The target is alkaline shock protein 23 from Anaerococcus.

Target sequence: MDRIENKEIQAEYANEVSEYTINDNVIAKIAKKVLTKTDGILELKKNVFSSIADNFTDGENTSGISIDVDDAKNAVVHTKIILEYGKKAQEVFASLDRNIKKEVYSLTGINVQAVKAEIVDVLTKEEYEEKNSKDKEDK

Starting minibinder sequence: SEVRAKPVVAELFEDRDKNGRLKPSLIFSFEEIPEDADVTDEELAEADRNFDREFARFQELAAIRRAQ

Structure prediction before any mutation:
């Protein structure tokens, strides 16, 4: 009786602790993977674009992602992006919203209540790669 | 969620960086409405038209920034 009861208590406690220890960094890594797979998004990198560095704020990672998690295990994902010229922003965002919510829930059990995307620039791939090439010389 | 499309909400910010240069950004998300609320095709189309207006203004500001 005591062994079975202790095992059940430990299992319940471990499950609760596991849910509470998932932090913003895990969600941000999942969101970053989704961003890199989303057609029409050019990755925002803090160290690659000196002209974009002023768009970064506190609480964001180097890819411009920040996570706000409330007490009810709901998350809001904020992400800054560069939109590829000629892409439909609404379609790009719909894909991003759907896949972030799906992947975060599938991997963590956390509900992404909202995805908020901030377009900080619109570039052609040629413009993006030109900026990326210059920054590689120094970094 | 995925079962029913939600209207996109777009908000343009016309901020400036520490050097006084234009730093426009366009934040967009889906409208936060009751989970099972119905959204008509006309509401979706109006949201898309509003996004297009905000996006055109964003591009105009971004072009001004690039010319500086």

All structures and effects on binding described here are computed predictions, not measurements.

## Design 1

Problem: Would Phe58→Arg, in the binder's helix, be predicted to bind less well than the starting design?

Solution: Yes, far less well. Phe58 lies against target Ile119, Val120, Asp121 and Val122, whereas the arginine variant cannot be placed reliably on the target. This largely nonpolar patch probably suits a phenyl ring better than a flexible, charged side chain.

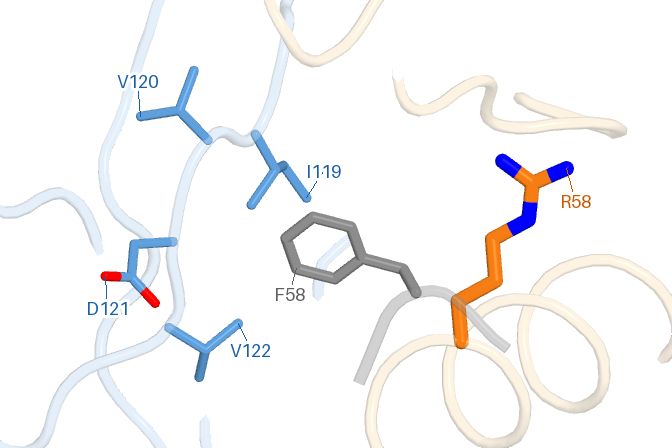
Phe58→Arg overlaid on the earlier pose, with the old side chain gray, the new one orange, and target Ile119, Val120, Asp121 and Val122 blue. In every panel, a dashed line is a polar contact in that particular model; a bond that most other predictions lack is treated as absent in the text.

## Design 2

Problem: Choose one label for the predicted effect of Pro24→Trp, in a binder loop: beneficial, detrimental, or neutral.

Solution: Strongly detrimental. Pro24 only grazes target Ile119 and Val120, yet tryptophan leaves no credible complex. Proline may shape the turn into the binder's second strand, which pairs with a target strand, or the bulky indole may not fit.

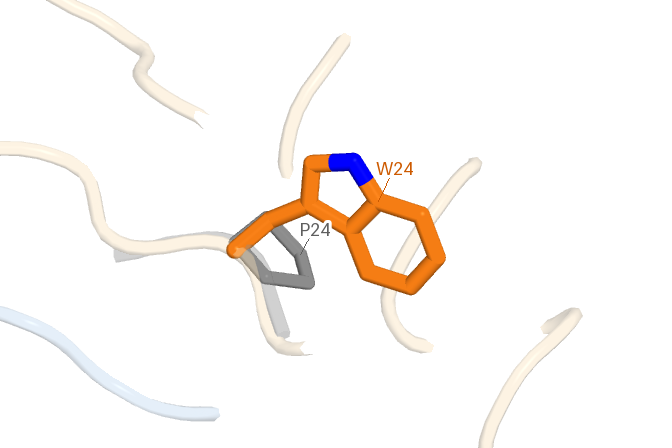
Pro24→Trp, with no target residue near enough to show.

## Design 3

Problem: Would Val8→Thr, in the binder's first strand, be expected to disrupt binding?

Solution: Yes, severely. Val8 brushes target Gln90, and the threonine variant has no well-defined bound position. So faint a contact does not explain the loss. Threonine is similar in shape but polar, so the binder's own packing may suffer.

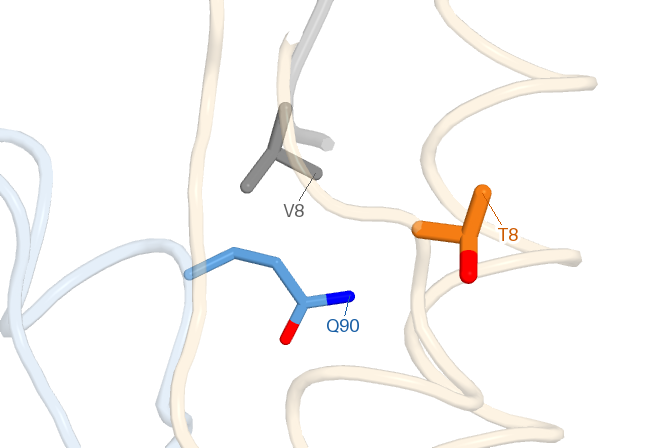
Val8→Thr overlaid on the earlier pose, beside target Gln90.

## Design 4

Problem: Would the binder loop variant Lys23→Tyr be predicted to bind less well than the running best, still the starting design?

Solution: Yes, much less well. Lys23 hydrogen-bonds to the backbone of target Asp54 and rests against target Asn55. With tyrosine, the binding mode becomes uncertain. A rigid ring probably cannot reach that backbone as lysine's flexible chain does.

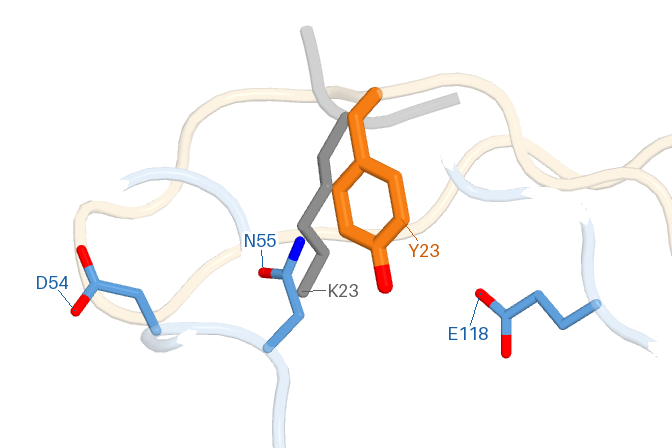
Lys23→Tyr with target Asp54, Asn55 and Glu118.

## Design 5

Problem: Is Ser29→Asn, in the binder's second strand, predicted to be beneficial, detrimental, or neutral?

Solution: Detrimental, by a wide margin. Ser29 sits against target Lys116, while asparagine yields no dependable complex. Asparagine is larger and generally less suited to strands, so it may disturb the pairing with the target.

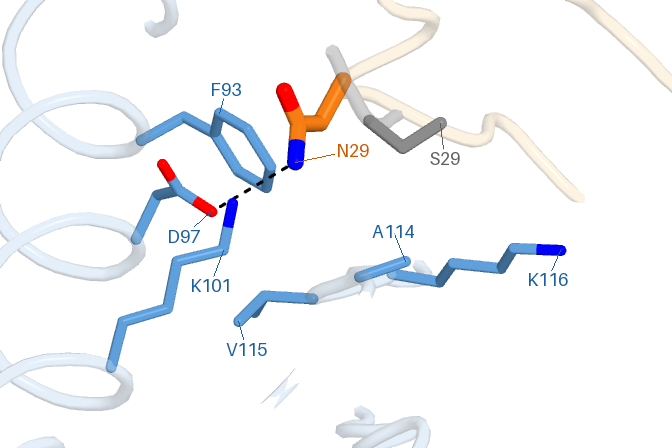
Ser29→Asn with target Phe93, Asp97, Lys101, Ala114, Val115 and Lys116.

## Design 6

Problem: Would Phe58→Tyr, in the binder's helix, disrupt the modelled binding?

Solution: Yes, badly. Phenylalanine covers target Ile119 through Val122, but the tyrosine variant finds no convincing placement. The only addition is a hydroxyl, which suggests that the site lacks either room or a hydrogen-bond partner for it.

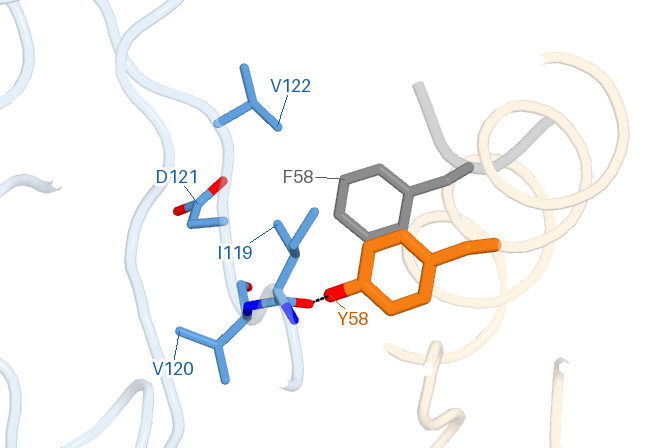
Phe58→Tyr with target Ile119, Val120, Asp121 and Val122.

## Design 7

Problem: Would the binder helix variant Asp52→Tyr be expected to bind less well than the running best?

Solution: Yes, far less well. Asp52 hydrogen-bonds to target Gln90, and with tyrosine the complex is too uncertain to read. A short carboxylate is a natural partner for glutamine's amide, whereas a large ring may crowd this spot.

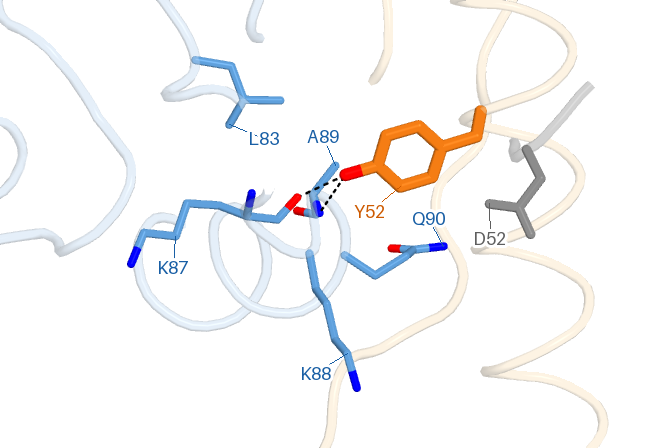
Asp52→Tyr with target Leu83, Lys87, Lys88, Ala89 and Gln90.

## Design 8

Problem: Choose one label for the computed effect of Ala62→Val, in the binder's helix: beneficial, detrimental, or neutral.

Solution: Beneficial. Ala62 makes no lasting contact with the target, while valine just reaches target Asp121. Binder Glu32 also gains a salt bridge to target Lys101, and binder Arg66 a hydrogen bond to the backbone of target Val122. The added bulk may help seat the helix. This variant becomes the running best.

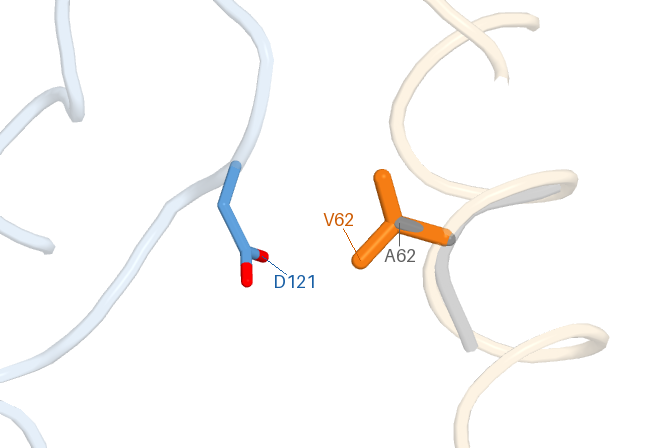
Ala62→Val beside target Asp121.

## Design 9

Problem: Would adding Ala5→Leu, in the binder's first strand, be predicted to disrupt binding?

Solution: Yes, predicted binding weakens. Neither side chain consistently touches the target. Elsewhere, binder Val8 leaves target Gln90, binder Lys23 loses its hydrogen bond to target Asp54, and binder Glu32 loses its salt bridge to target Lys101. Leucine may shift the binder in this background without adding a contact of its own.

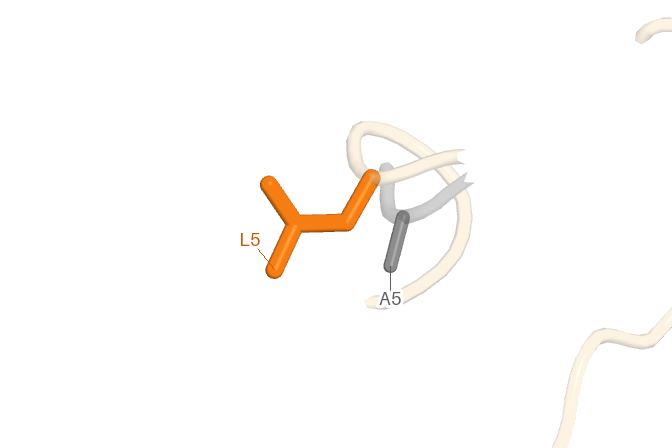
Ala5→Leu, with no target residue close enough to draw.

## Design 10

Problem: Would Phe13→Arg, in the binder's first strand, be predicted to bind less well than the running best?

Solution: No, about as well. Phe13 has no stable target contact, and arginine only skims target Glu118. Binder Ser25 gains contact with target Val120 as binder Val8 loses target Gln90. The position seems peripheral, and the running best keeps Phe13.

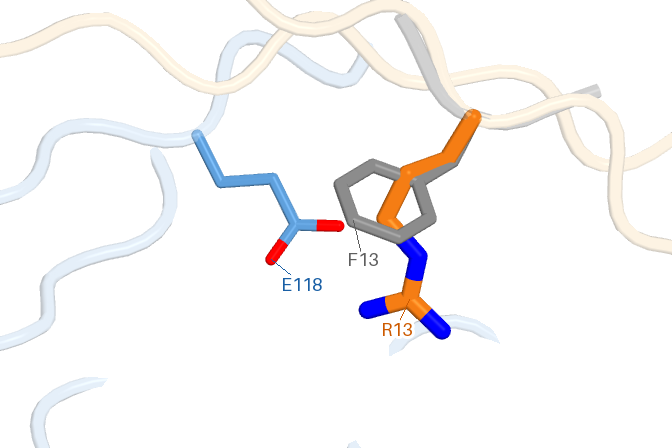
Phe13→Arg beside target Glu118.

## Design 11

Problem: Is Arg65→Pro, near the end of the binder's helix, expected to be beneficial, detrimental, or neutral?

Solution: Highly detrimental. Arg65 forms a salt bridge with target Asp121 and a hydrogen bond to the backbone of target Val120. The proline variant has no trustworthy bound structure. Proline can supply neither interaction and probably distorts the helix too.

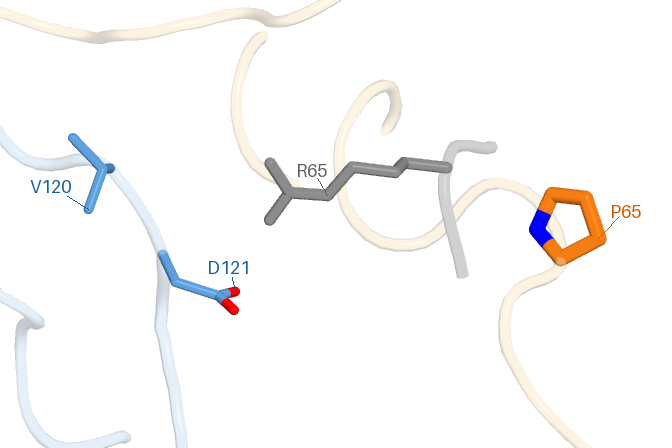
Arg65→Pro overlaid on the earlier pose, with target Val120 and Asp121.

## Design 12

Problem: Would Ile27→Thr, in the binder's second strand, be expected to disrupt binding?

Solution: Yes, modelled binding is weaker. Both side chains lie against target Glu118, so the contacts do not explain the difference. Threonine keeps the branched shape that strands favor, but may bury less nonpolar surface.

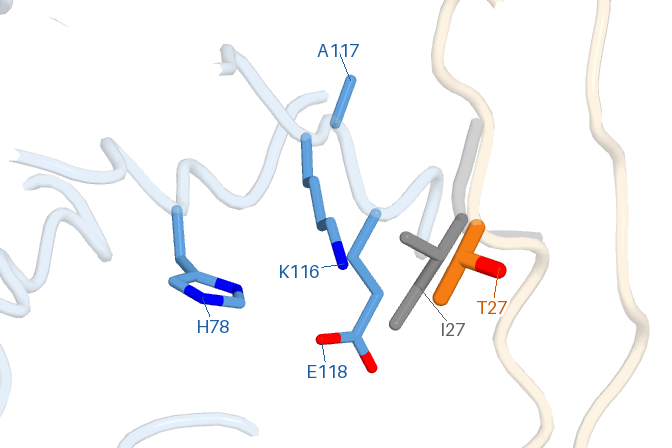
Ile27→Thr with target His78, Lys116, Ala117 and Glu118.

## Design 13

Problem: Would Ala10→Glu, in the binder's first strand, be predicted to bind less well than the running best?

Solution: No, it is predicted to bind better. Alanine has no steady partner on the target, whereas glutamate lies along target Lys116 and forms a salt bridge with it, the likely source of the gain. Other contacts shift too: binder Ser25, Asp52 and Phe55 pick up target Val120, Gln90 and Ile119, respectively, while binder Arg66 loses its salt bridge to target Asp121. The running best now carries Ala10→Glu + Ala62→Val.

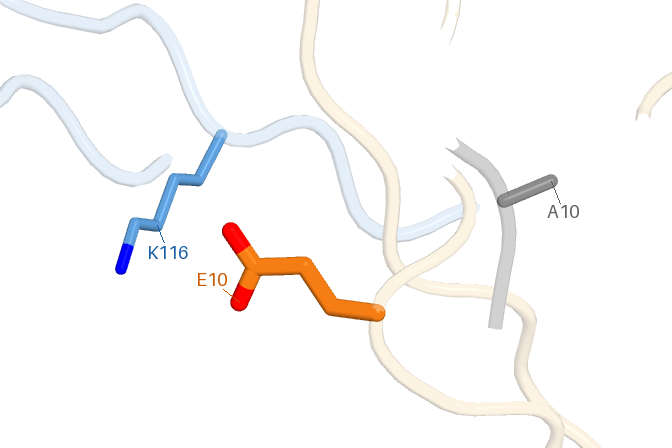
Ala10→Glu beside target Lys116, with the old binder overlaid on the new pose.

## Design 14

Problem: Choose one label for the predicted effect of Phe55→Val, in the binder's helix: beneficial, detrimental, or neutral.

Solution: Detrimental. Phe55 nestles against target Leu83, Ala89 and Ile119, while valine keeps only a light touch on Ala89. Binder Phe58 gains contact with target Asp121, and binder Lys23 loses target Asn55. Valine appears too short to fill this hydrophobic site.

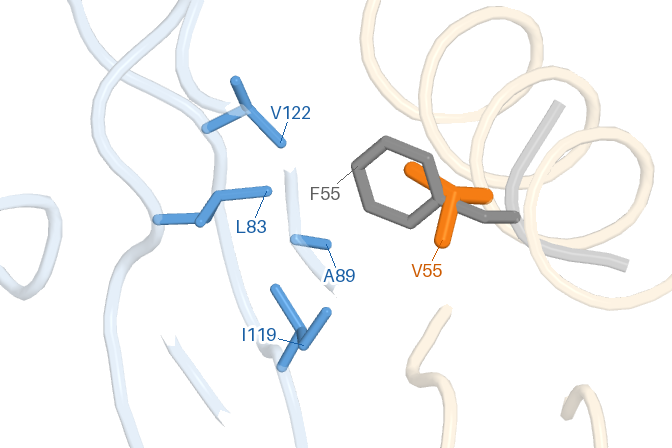
Phe55→Val with target Leu83, Ala89, Ile119 and Val122.

## Design 15

Problem: Would Arg66→Ile, near the end of the binder's helix, disrupt the computed binding?

Solution: Yes, it weakens. In the running best, Arg66 hydrogen-bonds to the backbone of target Val122 and forms a salt bridge with target Glu127. Isoleucine makes no persistent target contact, presumably because it lacks arginine's reach, charge and hydrogen-bond donors.

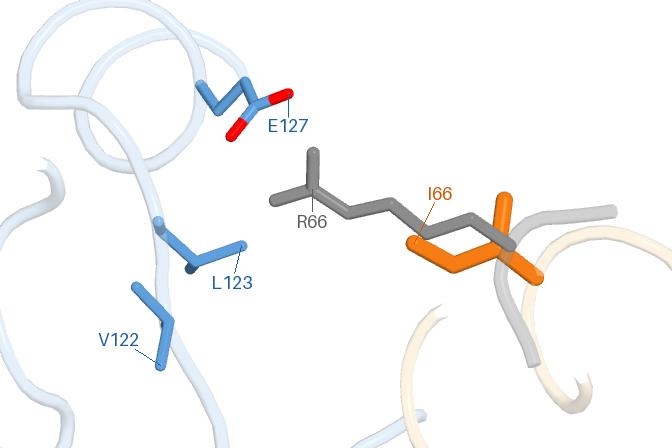
Arg66→Ile with target Val122, Leu123 and Glu127.

## Design 16

Problem: Would the binder helix variant Phe58→Trp be expected to bind less well than the running best?

Solution: Yes, far less well. Tryptophan keeps phenylalanine's contacts with target Ile119, Val120 and Val122 and adds Asp121. However, binder Ser25 loses target Val120, and binder Arg66 switches its salt bridge from target Glu127 to Asp121. The larger ring may displace its neighbors. Taken with the arginine and tyrosine variants, this suggests a site closely fitted to phenylalanine.

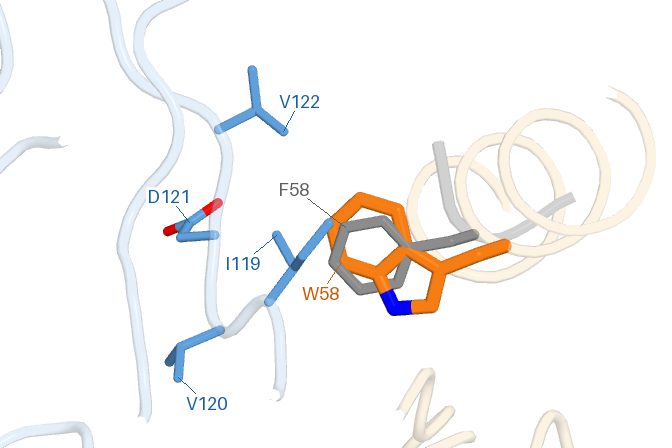
Phe58→Trp with target Ile119, Val120, Asp121 and Val122.

## Design 17

Problem: Is Phe28→Leu, in the binder's second strand, predicted to be beneficial, detrimental, or neutral?

Solution: Neutral. Leucine gives up phenylalanine's packing against target Ala117 and Ile119, but keeps the contact with target Phe93 and the backbone hydrogen bond to Ala117. A smaller hydrophobic residue seems sufficient while the strands stay paired. The running best retains Phe28.

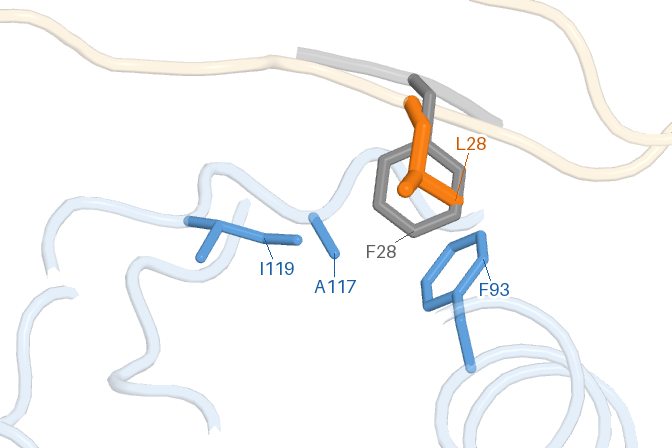
Phe28→Leu with target Phe93, Ala117 and Ile119.

## Design 18

Problem: Would Ala5→Leu, in the first strand of a binder that now carries Glu10, be expected to disrupt binding?

Solution: No, it enhances predicted binding. Leucine lightly touches target Ala94, where alanine has no regular contact, and binder Asp52 loses its hydrogen bond to target Gln90. These changes hardly explain the gain. Only Glu10 separates this variant from Design 9, so it may position the binder in a way that accommodates leucine. Leu5 joins the running best.

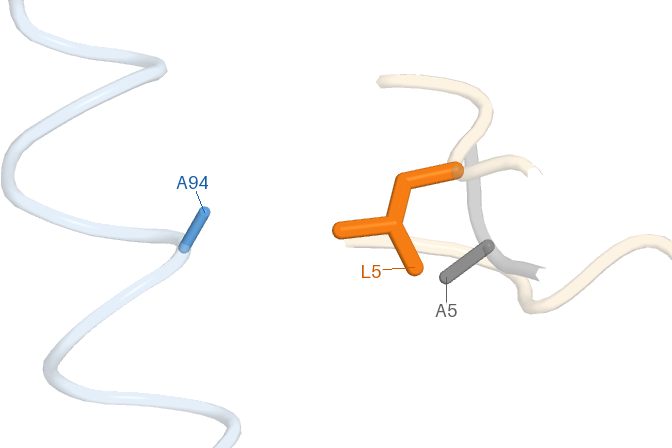
Ala5→Leu beside target Ala94.

## Design 19

Problem: Would the binder helix variant Asp48→Arg be predicted to bind less well than the running best?

Solution: No, about as well. Asp48 scarcely meets target Gln90, while Arg48 leans on it and hydrogen-bonds to it through the binder's backbone. Binder Asp52 regains its bond to that glutamine, but binder Pro7 loses contact with it. The changes may offset one another, and the mutation is not kept.

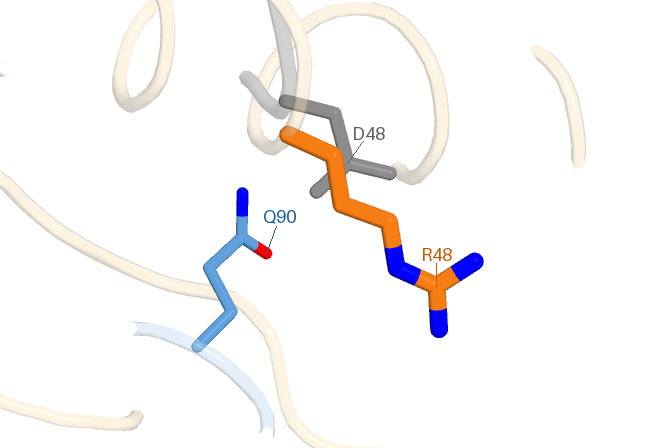
Asp48→Arg beside target Gln90.

## What the target wants

The best design overall carries Ala5→Leu + Ala10→Glu + Ala62→Val. Its interface is confidently modelled, and it is predicted to bind far better than the start.

Final sequence: SEVRLKPVVEELFEDRDKNGRLKPSLIFSFEEIPEDADVTDEELAEADRNFDREFARFQELVAIRRAQ

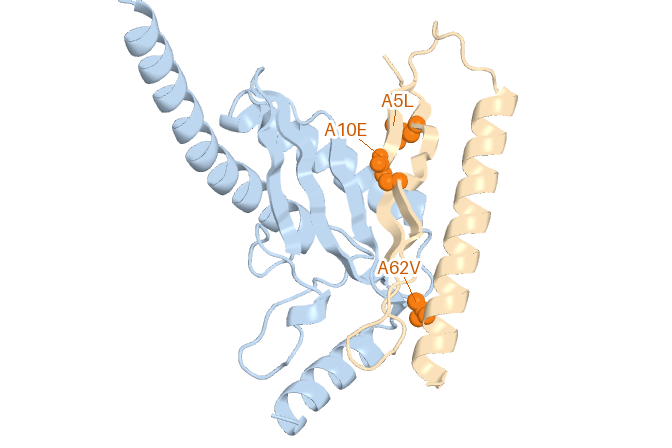
The final complex, with the target pale blue, the binder pale orange, and the changed binder side chains Leu5, Glu10 and Val62 as orange spheres.

The predictions favor a binder strand paired with the target's, through backbone hydrogen bonds from binder Leu26 and Phe28 to target Ile119 and Ala117. Along this binder strand, position 27 prefers isoleucine to threonine, 28 accepts phenylalanine or leucine against target Phe93, and 29 prefers serine to asparagine. On the binder's helix, Phe55 and especially Phe58 cover nonpolar surface around target Leu83, Ala89, Ile119 and Val120. Binder Phe30 and Phe51 also pack into the interface, though neither is varied here.

Around this core, the predictions favor complementary charges and hydrogen bonds: binder Glu10 for target Lys116, binder Lys23 for the backbone of target Asp54, and binder Arg65 and Arg66 for target Asp121 and the nearby backbone. Valine is favored at binder position 62, and leucine at 5 only in the background containing Glu10. Binder positions 13 and 48 tolerate arginine without benefit.

The predictions argue against arginine, tyrosine or tryptophan at binder position 58, valine at 55, proline at 65 and isoleucine at 66. They also disfavor threonine in place of binder Val8 and large aromatic rings in place of binder Lys23, Pro24 or Asp52. Even a residue that hardly touches the target can matter greatly to predicted binding.